# Reshaping a minibinder against an archaeal JAB domain

Our starting design was a 78-residue minibinder with three helices and a loop at its C-terminal end, and it had no reliable predicted position on its target. That target was a JAB domain-containing protein from unclassified Candidatus Micrarchaeota, possibly just one domain of it. All structures and outcomes here were computed, and none was measured in an assay.

Target sequence: MTHGTSEIGERKTKEDLKRLVETKVLVKSRPLLTALQASKNIFPDEFIGLFRGKWNGEAITIEELIIPPLSDYGNGFSSYAPWFIPPNTNSIGSFHSHPQGPARPSRQDLQHFASNGPVHFIAAPPFTIKSTACFDAKGKKIGFEMK

Starting sequence: SWEEVEELLRRYFRSYFGMISEEEIDRLIEENREIIEEIGELAKEVGVDIDRVMSLLAFLIKQYSEENGKFSLDLKFP

This is the structural model for those sequences.
Amino acid sequence: MTHGTSEIGERKTKEDLKRLVETKVLVKSRPLLTALQASKNIFPDEFIGLFRGKWNGEAITIEELIIPPLSDYGNGFSSYAPWFIPPNTNSIGSFHSHPQGPARPSRQDLQHFASNGPVHFIAAPPFTIKSTACFDAKGKKIGFEMK
Amino acid sequence: SWEEVEELLRRYFRSYFGMISEEEIDRLIEENREIIEEIGELAKEVGVDIDRVMSLLAFLIKQYSEENGKFSLDLKFP
């Protein structure tokens, strides 16, 4: 198998690992503040949204909030379908609220995180940036910064 | 091991692309095999979380596959 890495490719592989290891999560104010306000507005019901964003080689930037149709509030009688997500949403991750806290993932959340992008947010009351936590696809808490 | 890395990547590709065939996943892995192996080996050597690295790597491969059919970690956005 002659899959030789070019001279540029070999140097870029080490740079690429450094970028992956050092990847920051940046969140634009509009999508996060909108999700937090939505969480307040439907309290004590759970708010669920999806985030779109891009990776630029140094950071994943959350740029847009998408609210899926027929989230749990559309059922009216069941909280067992909170993760209905239309196909082809092209999201980088998710946001949801825990109306009774804490901002930590449940077992069901972990299953969702493993299947729905590299970056996930959970907010608990009082639904502020400080009461919001960010997690990777395995549910490990990671940092984020406002952009 | 390669088997562990490959299974992580397949899981993330199935998730990120939504509807993707195993044959298409095979092609994505094979077209990026060298960089996947090198990053996987370096991640193990440095002791970083391989699952996190592969989650991010799979997302980047998906992003560039949709834009130009190939992953390139040298691309920087201004």

A script chose the binder substitutions, and each candidate was built on and compared with the baseline, the best design up to that point.

## Tyr12→Asp

We began in helix 1, replacing Tyr12 with a small acidic residue. With the binder unplaced, the tyrosine had no known partners. The prediction was essentially unchanged. This candidate also failed to settle on the target, and we kept the starting design.

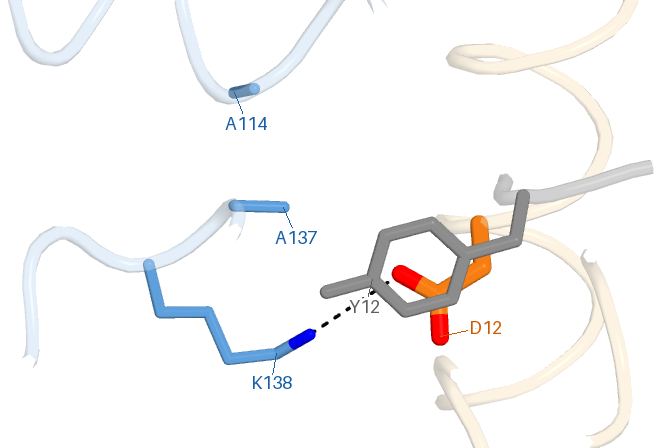
Tyr12→Asp near target Ala114, Ala137 and Lys138, with the old side chain in gray, the new one in orange and target residues in blue. These views use one predicted model apiece and draw its polar contacts as dashes; the discussion ignores those that don't recur across predictions.

## Leu42→Ser

In helix 2, Leu42, likewise without defined contacts, became serine. The candidate came out about level with the baseline. Serine only grazed target Thr13, Lys14 and Leu17, apparently too little to matter, and was not kept.

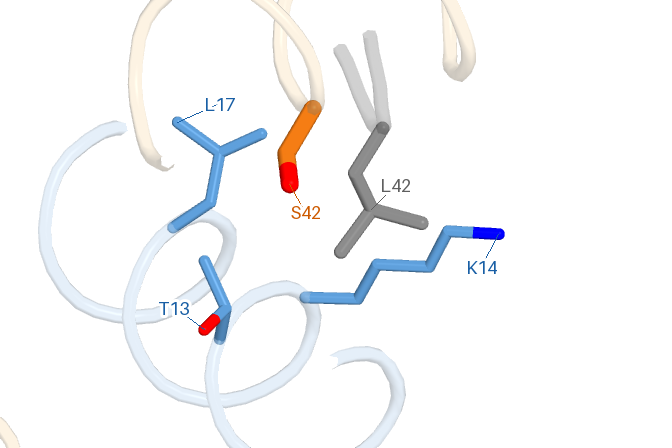
Leu42→Ser beside target Thr13, Lys14 and Leu17.

## Leu73→Phe

Leu73, in the C-terminal loop and also without established partners, became phenylalanine. This candidate was predicted to bind far more tightly and became the baseline. The ring lay against target Asp16, Leu20 and Trp55. Its broad nonpolar face probably suited the leucine and tryptophan, helping the binder find a position.

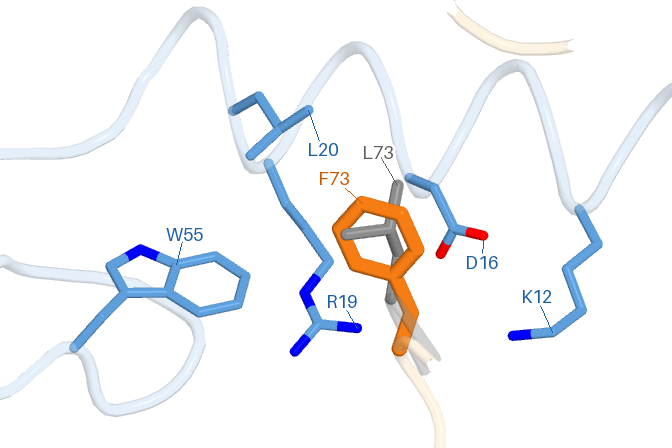
Leu73→Phe with target Lys12, Asp16, Arg19, Leu20 and Trp55.

## Leu56→Val

Leu56 in helix 3 rested against target Leu20, Thr23 and Ile60, and was shortened to valine. The substitution was computed to be favorable, and we carried it forward.

Valine kept Thr23 and Ile60 but let go of Leu20, and the binder shifted. Its Glu38 reached target Leu17, Val53 met target Val21, and Asp49 formed a salt bridge with target Lys138, while binder residues 39, 42 and 43 lost some contacts. The shorter side chain may have let the helices seat better.

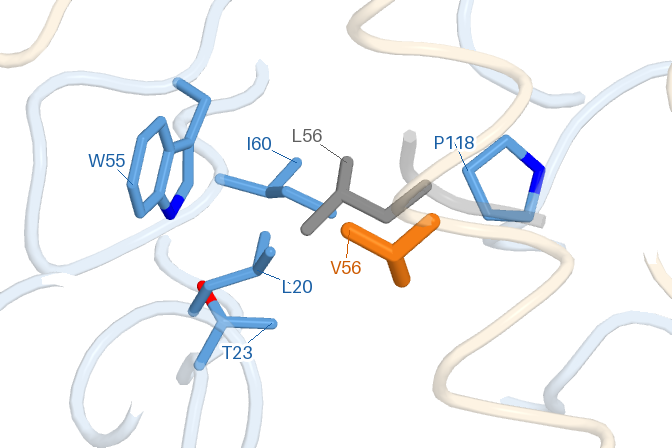
Leu56→Val among target Leu20, Thr23, Trp55, Ile60 and Pro118.

## Lys76→Leu

Back in the C-terminal loop, Lys76 had no lasting contact with the target and was changed to leucine. The candidate came out ahead in the prediction and became the baseline. Leucine merely brushed target Arg11, Leu17 and Leu20, while binder Phe77 left target Trp55. Such light contacts explained little, though an uncharged side chain may have suited these surroundings better.

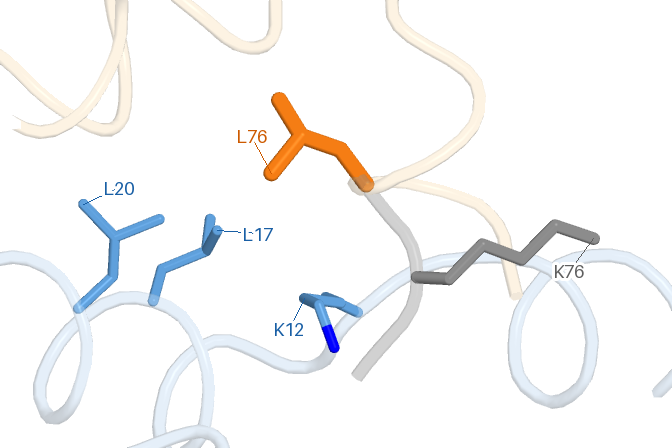
Lys76→Leu in overlaid designs, near target Lys12, Leu17 and Leu20.

## Tyr16→Met

Tyr16 in helix 1 touched target Ser115 and Gly117 and hydrogen-bonded to the Gly117 backbone. With methionine in its place, predicted binding stayed about the same. Methionine still touched Gly117 but lost the hydrogen bond, and binder Ser15 gained contact with target Ala114, perhaps compensating. Tyrosine stayed.

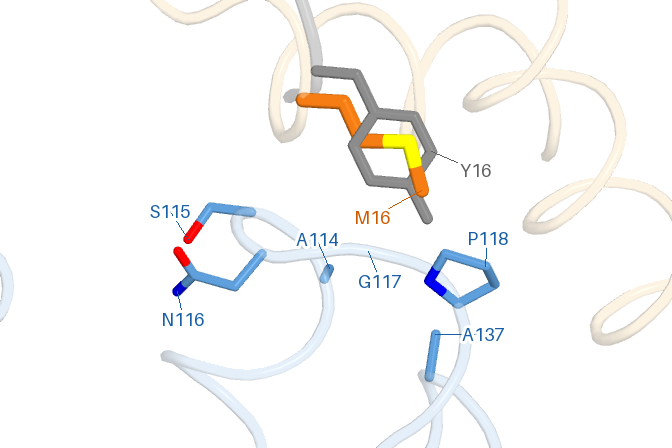
Tyr16→Met beside target Ala114 through Pro118 and Ala137.

## Leu75→Trp

Loop residue Leu75, in glancing contact with target Trp55, was enlarged to tryptophan. The substitution was computed to be neutral and was not adopted. The new ring covered target Leu20 and Trp55, and binder Lys62 gained a hydrogen bond to target Asn90. More contact, in other words, did not guarantee a better prediction.

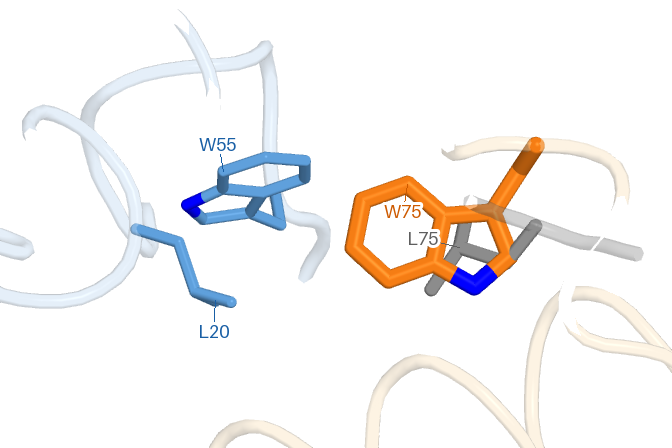
Leu75→Trp next to target Leu20 and Trp55.

## Leu76→Asp

Leu76, the loop residue skimming target Arg11, Leu17 and Leu20, became aspartate. The candidate fell far behind in the prediction and was discarded. It no longer had a dependable position on the target. Leucine had now outperformed both lysine and aspartate, suggesting that a charge of either sign was costly near these target leucines.

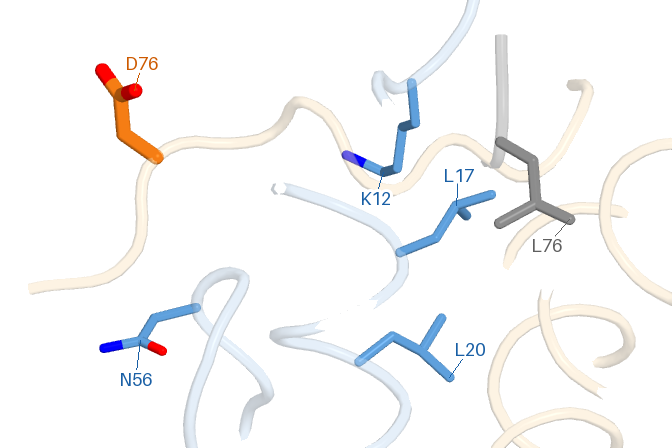
Leu76→Asp in overlaid designs, near target Lys12, Leu17, Leu20 and Asn56.

## Ile39→Tyr

Ile39 in helix 2 sat against target Leu17 and was exchanged for tyrosine. Much weaker binding was predicted, so isoleucine stayed. The candidate lost its defined placement, plausibly because a long ring with a polar tip could not fit where a compact hydrocarbon had.

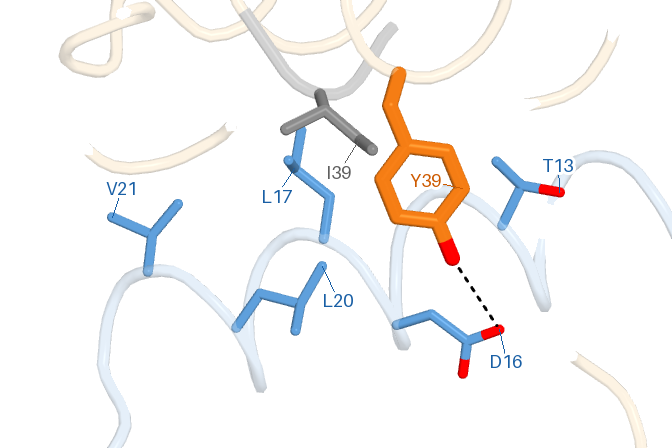
Ile39→Tyr facing target Thr13, Asp16, Leu17, Leu20 and Val21.

## Ile20→Thr

Binder Ile20, in the loop after helix 1, made no persistent target contact and became threonine. This was computed to be strongly unfavorable, and we dropped it.

Threonine made no steady contact either, yet the binder moved. Its Tyr12 left target Ala137 for Ala114 and Ser115, Ser15 hydrogen-bonded to target Asn116, and Ile35 and Glu38 came off target Leu17. The effect was presumably indirect: isoleucine may have supported the binder's own fold.

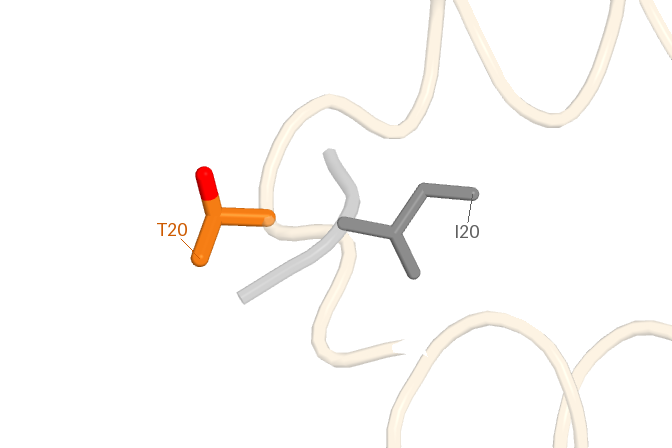
Ile20→Thr in overlaid designs, with no target residue near enough to draw.

## Leu42→Gln

By now, Leu42 in helix 2 nestled against target Lys14, Leu17 and Lys18. With glutamine there, the candidate was predicted to bind far more weakly and was rejected. No reliable arrangement of the complex remained. A polar amide probably matched Leu17 and the hydrocarbon stems of the lysines poorly. Serine had cost nothing earlier, but that baseline had no settled interface to lose.

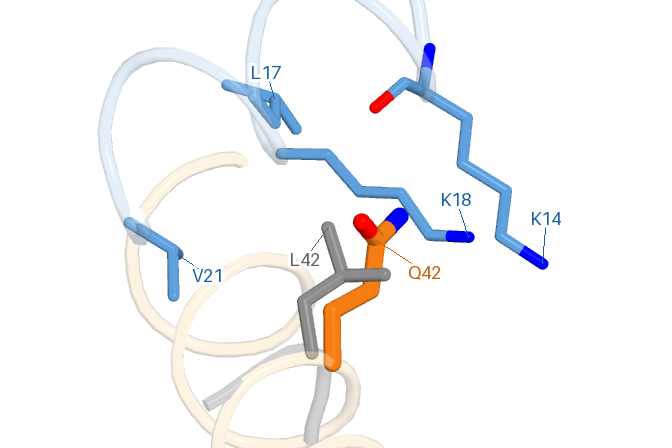
Leu42→Gln in overlaid designs, with target Lys14, Leu17, Lys18 and Val21.

## Ser15→Ala and Leu60→Ile

Here two substitutions came together. Ser15 in helix 1, lightly touching target Ala114 and Ser115, became alanine, and Leu60 in helix 3, lying against target Trp55, became isoleucine. The pair came out ahead in the prediction, and both entered the baseline.

Alanine settled against Ser115, and isoleucine reached target Leu20 as well as Trp55, although binder Phe59 lost target Ser91. Alanine's preference for helices or isoleucine's fit could have helped, but neither substitution was tested alone.

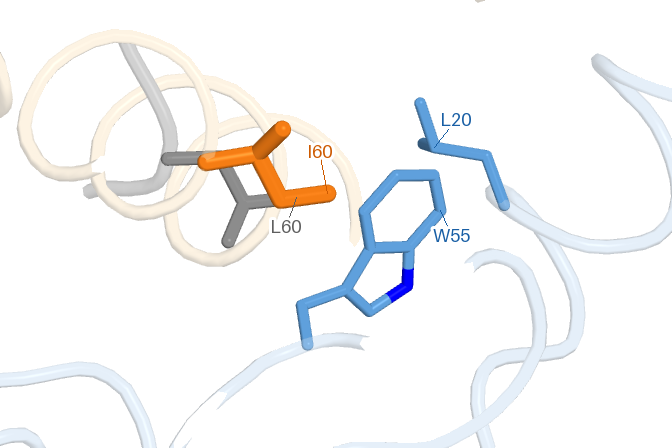
Binder Leu60→Ile beside target Leu20 and Trp55.

## Arg52→Phe and Phe59→Trp

Both positions lay in helix 3. Arg52, which hydrogen-bonded to the backbone of target Thr23 and touched Asp136 and Ile142, became phenylalanine. Phe59, resting on target Ile92 and Pro118, became tryptophan. Together they made no real difference to the prediction, and neither was kept.

Both new rings retained the packing. The Thr23 hydrogen bond disappeared, while tryptophan made one to the backbone of target Ser91. Elsewhere, binder Asp49 gained a salt bridge to target Lys140 and Glu45 lost its bridge to target Lys14. Gains and losses may have cancelled.

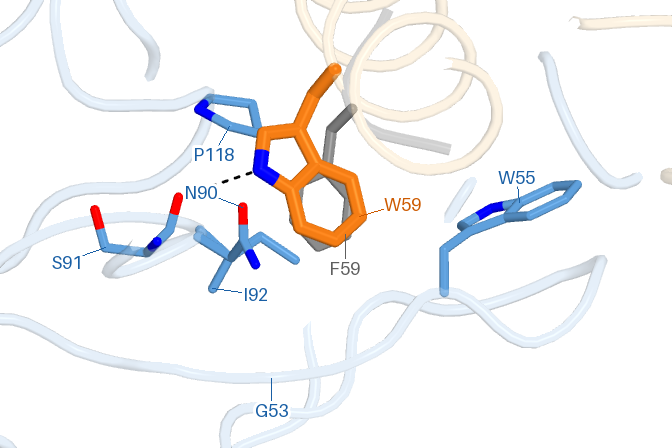
Phe59→Trp among target Gly53, Trp55, Asn90, Ser91, Ile92 and Pro118.

## Val46→Glu

Val46 in helix 2, which leaned on target Glu22, became glutamate. The computed result was a tie, and valine remained. Glutamate formed a salt bridge with target Lys18 but also sat near the negative Glu22, so repulsion probably offset attraction.

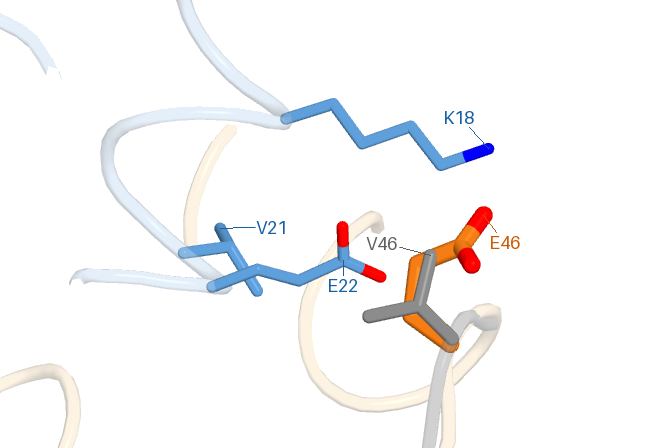
Val46→Glu with target Lys18, Val21 and Glu22.

## Glu7→Arg and Asp49→Ser

Glu7 in helix 1, with no steady target partner, became arginine. Asp49, in the loop before helix 3, became serine; it had formed a salt bridge with target Lys138 while lying close to the like-charged Asp136. This candidate came out even in the prediction, so the baseline stood.

Neither new residue held on to the target. Removing the aspartate took away an attraction and a repulsion together, which may have balanced.

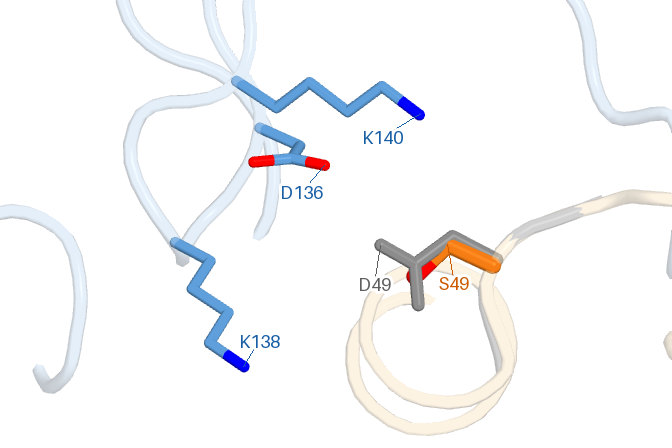
Asp49→Ser near target Asp136, Lys138 and Lys140.

## Tyr16→Met on the Ala15, Ile60 baseline

Methionine was tried again in helix 1, where Tyr16 now touched target Gly117 and Pro118 and still hydrogen-bonded to the Gly117 backbone. The candidate came out far behind in the prediction, and tyrosine was retained.

Methionine kept the packing without the hydrogen bond, and the binder shifted. Despite some new contacts, its Ile35 and Glu38 left target Leu17, and Glu45 lost target Lys14. Since the same substitution had been neutral before, the hydrogen bond alone could not explain this. The changes at binder positions 15 and 60 may have made the arrangement more dependent on tyrosine.

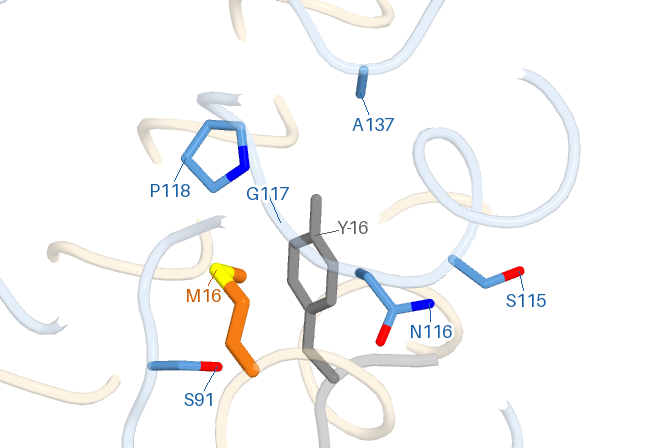
Tyr16→Met with target Ser91, Ser115 through Pro118, and Ala137.

## Asp49→Ala

Loop residue Asp49, paired with target Lys138 and close to Asp136, was trimmed to alanine. Predicted binding hardly moved, and the baseline stayed. Alanine had no steady target contact, suggesting that the salt bridge offered little net benefit beside a like charge.

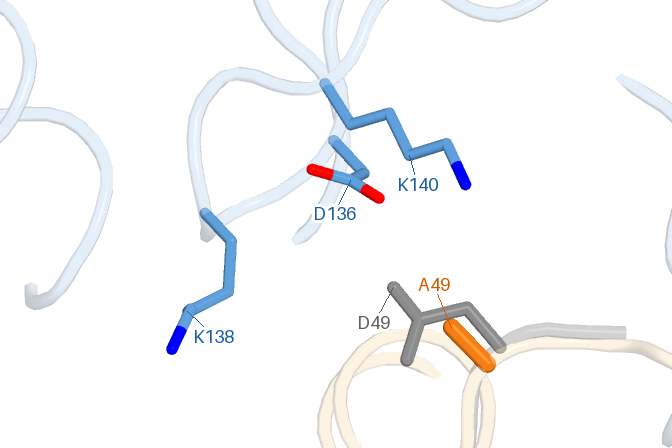
Asp49→Ala near target Asp136, Lys138 and Lys140.

## Asp49→Ser

The same aspartate, near target Lys138 and Asp136, then became serine, with binder Glu7 left intact. This was computed to be neutral and was not carried forward. Serine again lost hold of the target. As in the other Asp49 candidates, binder Leu76 replaced Leu75 against target Trp55 and Gln63 lost its hydrogen bond to target Gly53, with no evident net cost.

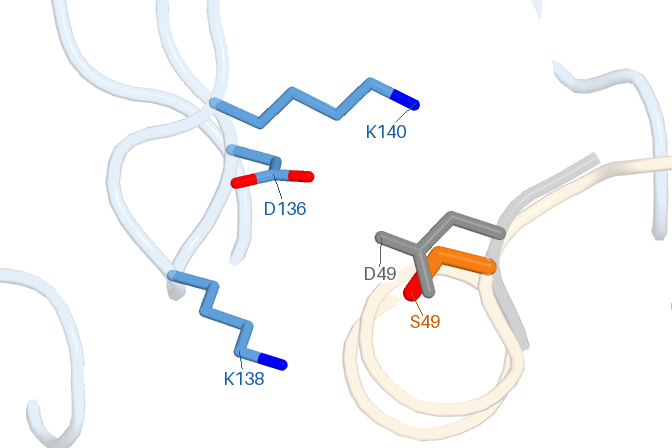
Asp49→Ser alone, beside target Asp136, Lys138 and Lys140.

## The resulting design

The best design carried Ser15→Ala, Leu56→Val, Leu60→Ile, Leu73→Phe and Lys76→Leu. It was predicted to bind far more tightly than the starting design, with a confidently modelled interface.

Final sequence: SWEEVEELLRRYFRAYFGMISEEEIDRLIEENREIIEEIGELAKEVGVDIDRVMSVLAFIIKQYSEENGKFSFDLLFP

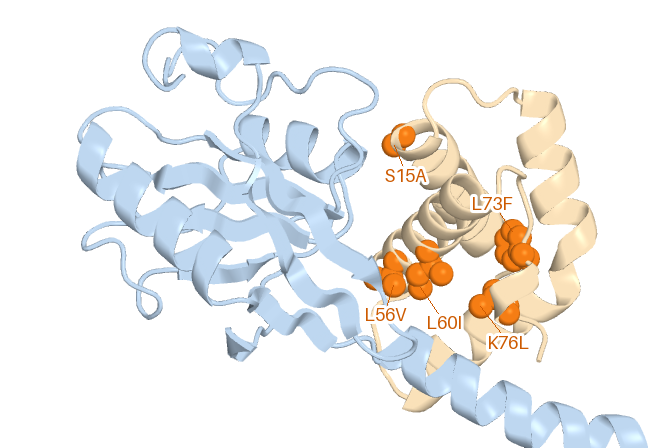
The final complex, with the target in pale blue, the binder in pale orange and side chains that differ from the start as orange spheres.

## What this target wanted

The predictions favored nonpolar side chains of the right size along the target's Leu17, Leu20 and Val21 and the nearby Trp55. Binder Ile35, Ile39 and Leu42 covered Leu17, while Val48 and Val53 met Val21. Val56 fitted against target Thr23 and Ile60, and the binder's own Ile60 spanned target Leu20 and Trp55.

Around target Gly117 and Pro118, the favored design used aromatic residues: Tyr16, with its hydrogen bond to the target backbone, and Phe59. Binder Lys62, Gln63 and Glu67 added polar contacts, though these were never varied.

The predictions also favored hydrophobic residues at binder positions 20, 73 and 76, even though none was a steady contact in the final model. They argued against a charge at 76, polar replacements at 20 or 42, tyrosine at 39 and, in the final setting, methionine at 16. Extra bulk at 75 brought no computed gain, nor did salt bridges from 46 or 49, where the target presented an acidic residue beside the lysine.